# Side-chain swaps in a minibinder against DsrE

The target is the sulfur reduction protein DsrE.

Target sequence: MRLGVVVTDDSYAAQAIGVLQAAVKRGWETRCFLTDTGVRLLNNSQFASLALSGSVATSLCELSVERYEGIDVAPIADKVVVGGQYQDAELVKNSDQVLVF

Starting binder sequence: MSKRKKRVKEMLELAIDYFEAELNKEEVKGTLREKGKEVALKFHKSSYKKLKKGELTSSELNKAIVMIIVTINSVRSEELREKFKKELREILDS

A model of the two together, with the target as the first chain:
Amino acid sequence: MRLGVVVTDDSYAAQAIGVLQAAVKRGWETRCFLTDTGVRLLNNSQFASLALSGSVATSLCELSVERYEGIDVAPIADKVVVGGQYQDAELVKNSDQVLVF
Amino acid sequence: MSKRKKRVKEMLELAIDYFEAELNKEEVKGTLREKGKEVALKFHKSSYKKLKKGELTSSELNKAIVMIIVTINSVRSEELREKFKKELREILDS
């Protein structure tokens, strides 16, 4: 299974992370795109662990990172892609199913 | 057509108009982001055509919503972006 998860709202962080952890445990190819306040998941240690380990292929909306204060990409920069519509289109193209939070 | 599909159709129309205008701007031509805008526009047009014909599957509808979300967050006008975000949340919560 190829799963794509888009997080648009950090109030759903626990639910999104739970789905990502379950997909990784099942051995699914898992992608996540963080946008709007969803970029704040970078500050969540459980999410950061998934991204740093490479278990979840993570990309970030460049404009959203610029828009919100307190988003520090530097600790995770080697493991994420900062982008926009192209990264989103690749998630859609390369996923069998997509979920939005 | 359901209310959910009608809302998605309207948002696709707005997204298509937005990206057609963006791709006509001289400051966009030749930039790194031009290709992304072209891909998004083609995707929105394809989704729109299928939706009008009643041929858009549930999986394709979800993917269209994802593309709309990222389009909205790429909009630099705060006023327009907040308007679309409100409409989008209603679709997601329906």

Every structure and every effect of a swap described here is computed, not measured.

## Asn73Phe + Arg89Tyr

In the binder's third helix, Asn73 hydrogen-bonds to target Thr35, touches Asp36 and reaches Arg67 through a backbone hydrogen bond. Binder Arg89, in the fourth helix, hydrogen-bonds to target Thr8, pairs with Asp9 and leans on Tyr12.

Computed binding stays about level, so the starting design remains the incumbent. Phe73 lies against target Thr8, Thr35 and Asp36, while Tyr89 finds no lasting partner. The ring's packing may offset the lost polar bonds.

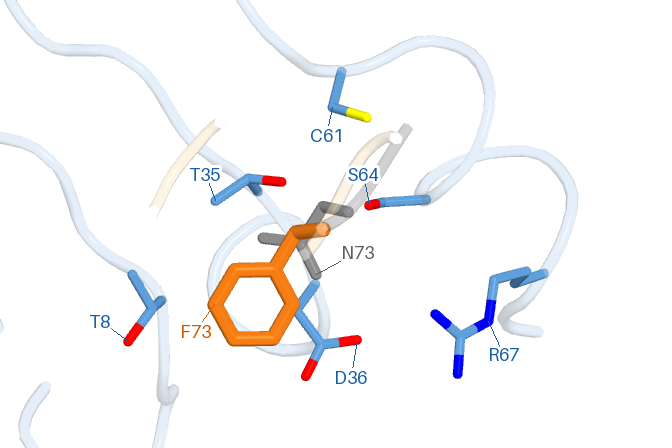
Asn73Phe, with the old side chain in gray, the new one in orange, and target residues including Thr8, Thr35 and Asp36 in blue. The close-ups each come from a single predicted structure, whose polar contacts are dashed; the text goes by what most predictions agree on, which may be fewer bonds.

## Ala40Gln + Asn73Ala

Binder Ala40, in the second helix, has no consistent contact with DsrE. Asn73 is the polar partner of target Thr35, Asp36 and Arg67.

Computed binding goes up sharply, and both swaps are carried forward. Ala73 settles against target Phe33 and Cys61, Gln40 grazes Gln85 and Ala89, and binder Val39 now meets target Tyr86 and Ala89. A small side chain at 73 may let the helices seat better, though neither swap is tested alone.

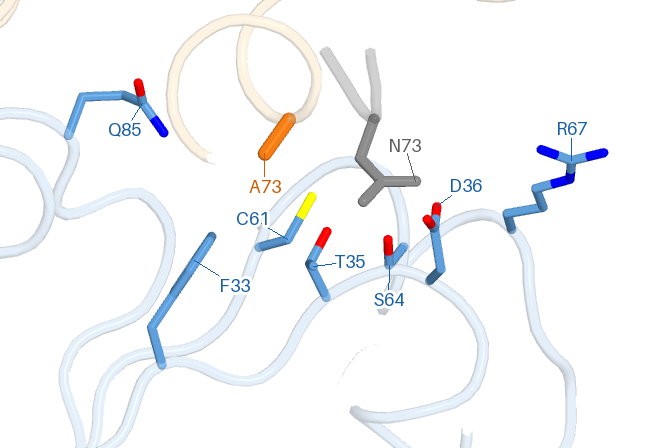
Asn73Ala among target Phe33, Thr35, Asp36 and Cys61.

## Ser74Asp

Ser74, in the binder's third helix, rests against target Gln85.

The aspartate design comes out ahead in the prediction and becomes the incumbent. Asp74 keeps that contact, and the backbone of binder Val70 gains a hydrogen bond to the same glutamine. Binder Lys85 also no longer sits near the like charge of target Arg67. The benefit may therefore come from small adjustments around the site.

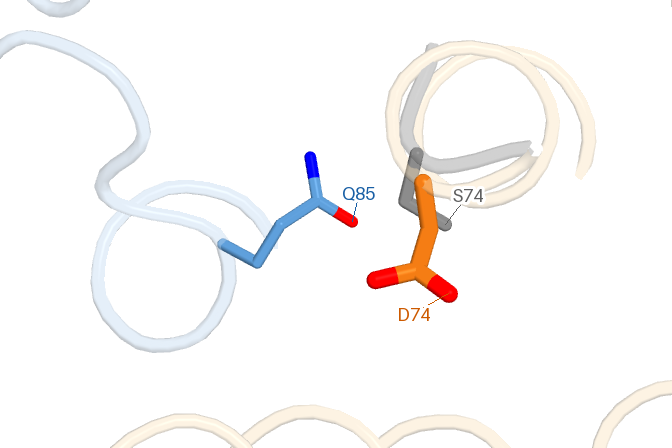
Ser74Asp beside target Gln85.

## Arg76Ile

From the loop after the third helix, binder Arg76 forms a salt bridge with target Glu66.

With isoleucine there, computed binding goes down steeply, and the binder cannot be placed reliably on the target. A short, uncharged side chain cannot pair with glutamate, which suggests that the bridge helps hold the complex together.

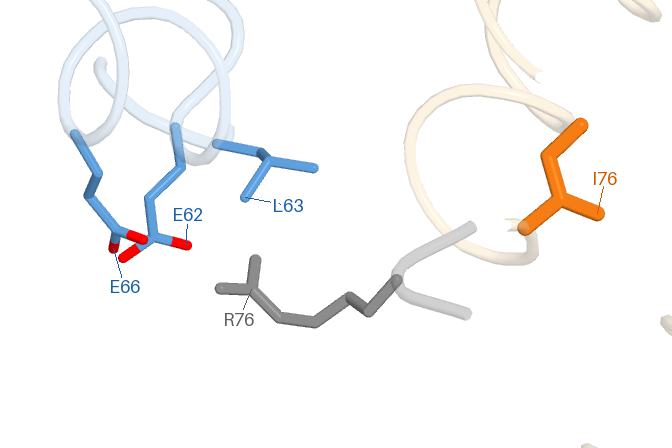
Arg76Ile, overlaid on the earlier design's pose, near target Glu62, Leu63 and Glu66.

## Val39Trp + Val66Leu

Binder Val39, in the second helix, touches target Tyr86 and Ala89. Binder Val66, in the third, sits on a hydrophobic patch of target Val92, Val98 and Val100.

This design falls far behind the incumbent in the prediction. No trustworthy arrangement of the complex emerges. Both swaps stay hydrophobic but add bulk, so crowding at either site is a plausible cause.

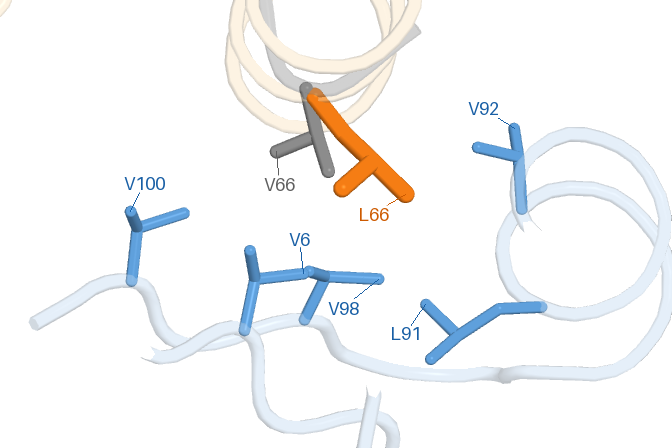
Val66Leu with target residues including Val92, Val98 and Val100.

## Leu32Ala + Asn62His

Leu32, in the binder's second helix, makes no regular contact with the target. Asn62, in its third, hydrogen-bonds to the backbone of target Val98, a strand residue.

Computed binding goes up, and both swaps join the incumbent. His62 makes the same backbone bond, and Ala32 remains without a target partner. The contacts do not explain the gain.

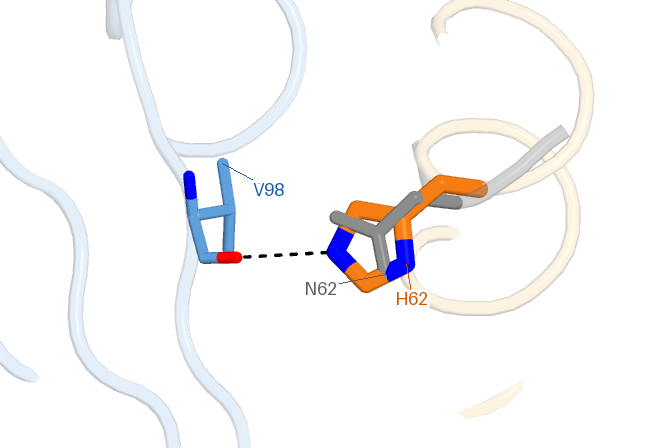
Asn62His next to target Val98.

## Arg81Lys + Lys85Ile

Arg81 and Lys85, in the binder's fourth helix, each form a salt bridge with target Asp36. Arg81 also touches target Leu63 and lies near the positive charge of Arg67.

The prediction puts this design far behind. Lys81 only brushes Leu63, Ile85 has no steady partner, and binder Arg76 loses its bridge to target Glu66. Losing the pairing with these acids probably outweighs the new hydrogen bonds to target Gln85.

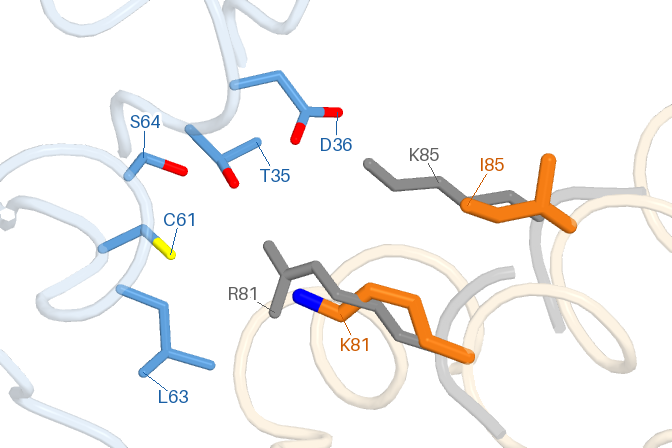
Arg81Lys + Lys85Ile near target Thr35, Asp36 and Leu63.

## Arg76Trp

Here a large aromatic side chain replaces the binder's loop arginine, the partner of target Glu66.

Computed binding drops a long way. Trp76 makes no lasting contact and the binder shifts, parting its Val66 from target Val92 and its Ala73 from target Phe33. Together with the isoleucine result, this suggests that hydrophobic bulk cannot stand in for the charge at 76.

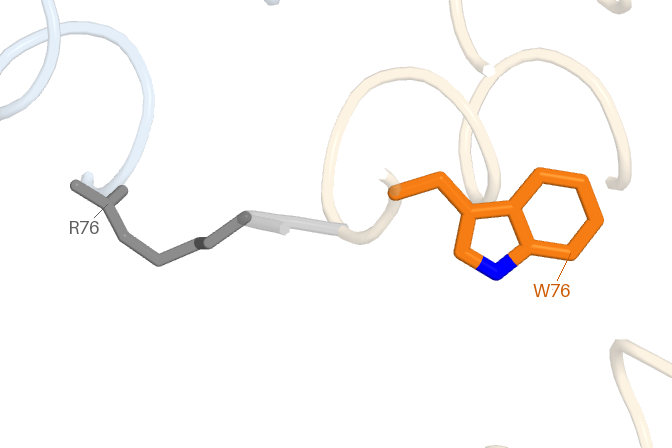
Arg76Trp, with the old binder overlaid on the new pose and no target residue near enough to draw.

## Gly36Phe + Glu78Tyr

Binder Gly36, in the second helix, skims target Gln85 and Tyr86. Binder Glu78, in the fourth, lies against target Arg67 and forms a salt bridge with it.

The pair comes out far behind in the prediction. Tyr78 still touches Arg67 but offers no charge. Phe36 reaches Tyr86, while binder Lys35 and Val39 lose their hold on that ring. Either the displaced packing or the missing bridge could be responsible.

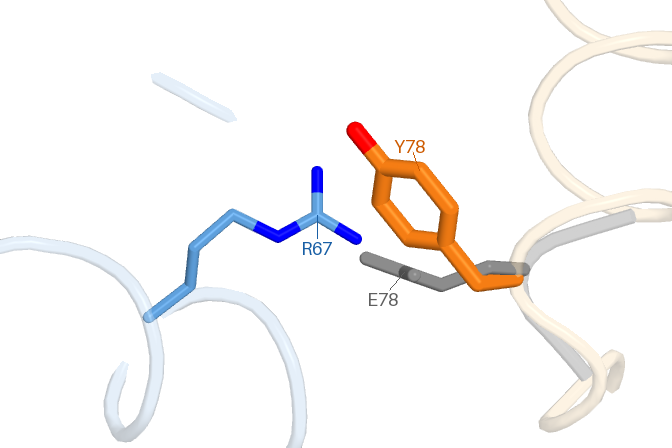
Glu78Tyr beside target Arg67.

## Gln40Tyr + Met67Tyr

Binder Gln40 has only light contact with target Gln85 and Ala89. Met67, in the binder's third helix, nestles against target Ala89 and Val92.

A large fall in computed binding follows, and the prediction settles on no dependable placement. Rigid rings may be too much for the space along this target helix, where glutamine and methionine can bend to fit.

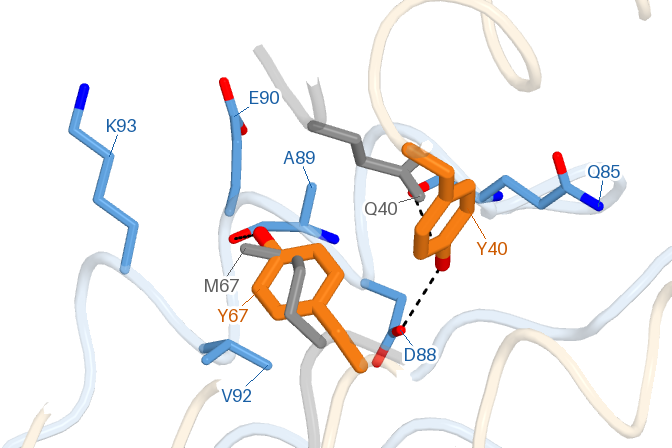
Gln40Tyr + Met67Tyr with target Gln85, Ala89 and Val92.

## Val66Glu + Arg81Met

Binder Val66 covers the target's valine patch, while binder Arg81 pairs with target Asp36 and touches Leu63.

Against the incumbent, computed binding goes far down, and the binder's position becomes uncertain. Glu66 would bring a charge onto a nonpolar surface, and Met81 would remove one from beside an acid. Either could be costly.

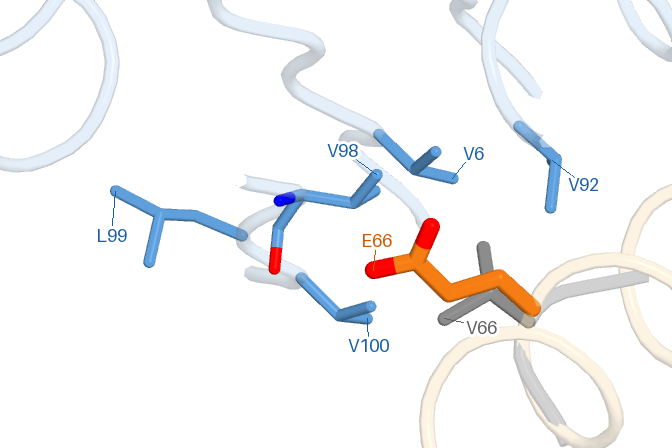
Val66Glu, overlaid on the earlier design's pose, facing target Val92, Val98 and Val100.

## Asp74Ser

This swap returns binder Asp74, which touches target Gln85, to the original serine.

The design comes out behind in the prediction, so aspartate stays. The loss comes even though Ser74 adds a hydrogen bond to Gln85 and binder Arg76 gains a salt bridge with target Glu62. Swaps in both directions now favor aspartate, for reasons these contacts leave unclear.

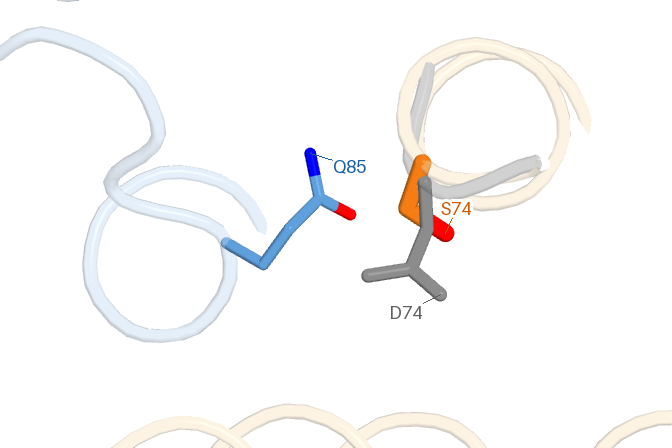
Asp74Ser next to target Gln85.

## Lys35Tyr + Arg81Tyr

Lys35, in the binder's second helix, lies along target Tyr86. Binder Arg81 bridges to target Asp36 despite the like charge of nearby Arg67.

Computed binding goes down heavily. Tyr35 keeps the Tyr86 contact, and Tyr81 meets target Leu63 and Arg67, but its salt bridge is gone and binder Val66 leaves target Val100. Relieving repulsion may not make up for losing a charge pair, although the swap at 35 could share the blame.

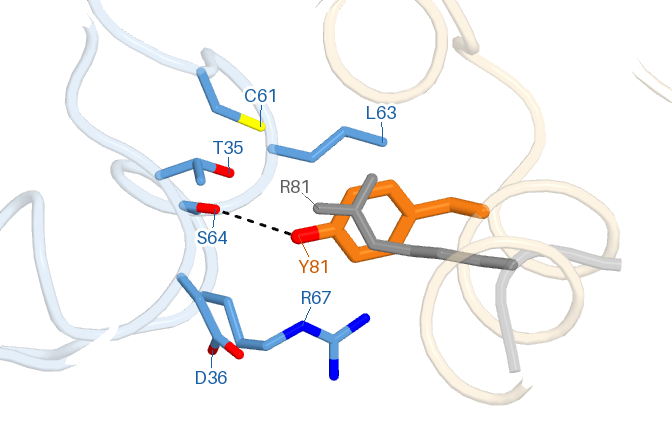
Arg81Tyr among target Asp36, Leu63 and Arg67.

## Met67Glu + Ala73Met

Both binder residues sit in the third helix, Met67 against target Ala89 and Val92, and Ala73 against target Phe33 and Cys61.

In the prediction this design trails by a wide margin, with no convincing bound structure. Glutamate probably suits the nonpolar contact at 67 poorly, and methionine may not fit where alanine sits. The two effects cannot be separated.

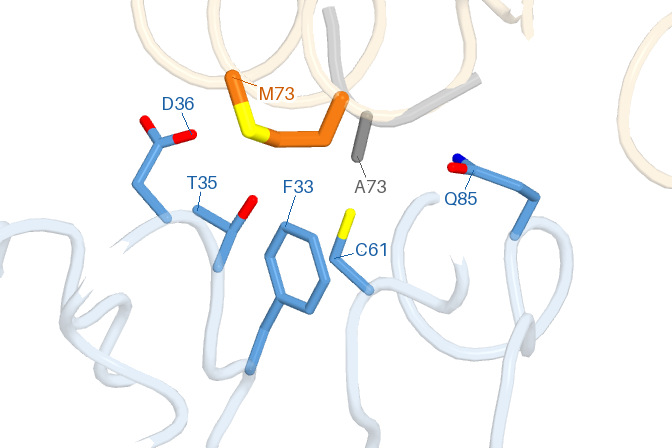
Ala73Met, overlaid on the earlier design's pose, near target Phe33 and Cys61.

## Phe43Gln

Phe43, in the binder's second helix, rests on target Lys93.

This swap alone sends computed binding far down. Gln43 touches target Ala89 instead and hydrogen-bonds to its backbone, while binder Gln40 and Asp74 gain bonds to target Gln85. An aromatic ring against lysine seems to be worth more, perhaps because polar groups must give up bonds to water to make new ones.

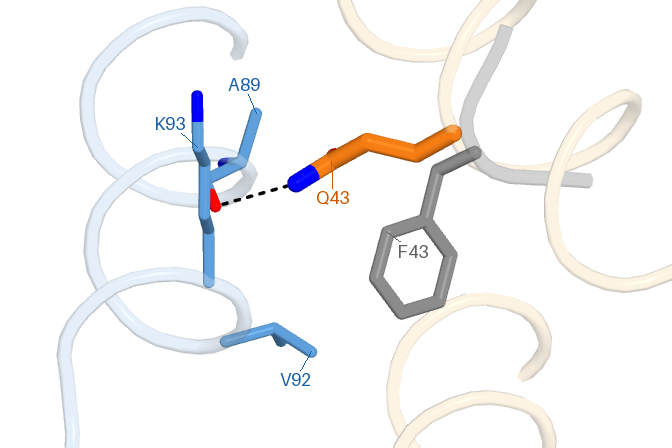
Phe43Gln with target Ala89, Val92 and Lys93.

## Asp74Arg

Binder Asp74, beside target Gln85, gives way to a longer side chain of opposite charge.

The design lands far behind in the prediction. Arg74 forms salt bridges with target Glu62 and Asp88, bonds to the Gly83 backbone, and touches Phe33, Cys61 and Gln85. However, binder Ala73, Glu78 and Arg81 lose interactions with target Cys61, Arg67 and Leu63, respectively. Making room for arginine appears to disturb its neighbors.

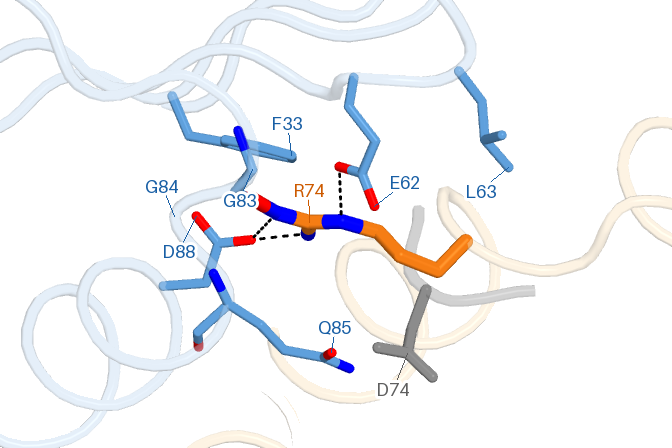
Asp74Arg among target Phe33, Glu62, Gly83, Gln85 and Asp88.

## Lys63Asn

From the third helix, binder Lys63 lies across target Val92 and hydrogen-bonds to the backbone of Val92, Lys93 and Ser95, at the end of a target helix.

Computed binding goes down markedly. Asn63 still touches Val92 but makes none of those bonds, and binder Val66 loses target Val100. Lysine's reach and positive charge likely suit the carbonyls exposed where the helix ends.

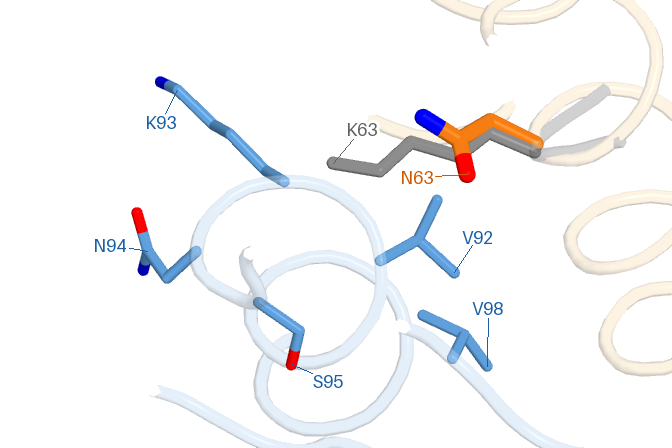
Lys63Asn near target Val92, Lys93 and Ser95.

## Lys63Arg + Met67Ile

Binder Lys63 caps that same target helix, and a turn away Met67 contacts target Ala89 and Val92.

The prediction leaves this design far behind and gives no reliable docking. Charge and hydrophobicity are preserved, so shape may be the issue: arginine has a broader tip than lysine, and isoleucine branches close to the backbone.

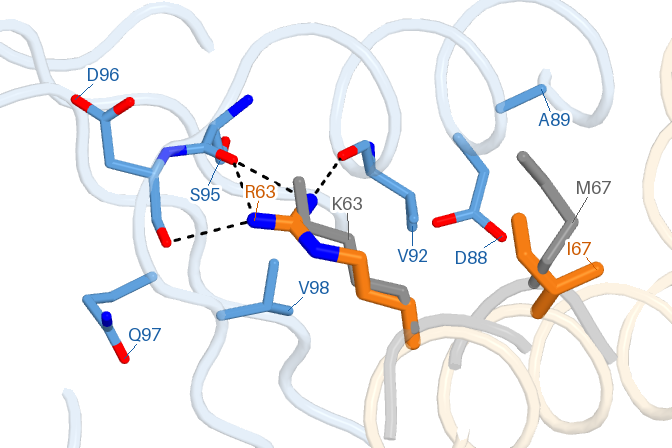
Lys63Arg + Met67Ile with target Ala89, Val92 and Ser95.

## The resulting design

The best design carries Leu32Ala + Ala40Gln + Asn62His + Asn73Ala + Ser74Asp. Its computed binding is far above that of the start, and its interface is predicted with confidence.

Final sequence: MSKRKKRVKEMLELAIDYFEAELNKEEVKGTAREKGKEVQLKFHKSSYKKLKKGELTSSELHKAIVMIIVTIADVRSEELREKFKKELREILDS

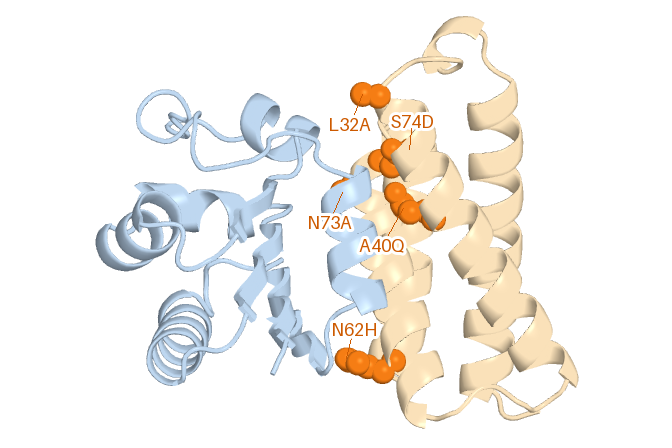
The whole final complex, with the target in pale blue, the binder in pale orange and the side chains that differ from the start as orange spheres.

## What DsrE wants from a binder

The predictions favor a closely fitted, nonpolar face on the binder's third helix. Val66, Met67 and Ile69 cover target Ala89, Val92, Val98 and Val100, while Val70 and a small Ala73 meet target Phe33. The second helix adds Lys35 and Val39 against target Tyr86, and an aromatic Phe43 against target Lys93.

Around this core, they favor well-placed charges. Single swaps support binder Lys63 at the end of the target helix, Arg76 opposite target Glu66, and aspartate over serine or arginine at 74. Paired swaps suggest, less directly, keeping Glu78 opposite target Arg67, and Arg81 and Lys85 opposite target Asp36. Binder Ala32, Gln40, His62 and Ala73 arrive in pairs, so their individual worth is unknown.

The changes to avoid, by these predictions, are added bulk or charge in the nonpolar core, uncharged replacements for salt-bridging residues, and side chains that gain contacts of their own at their neighbors' expense.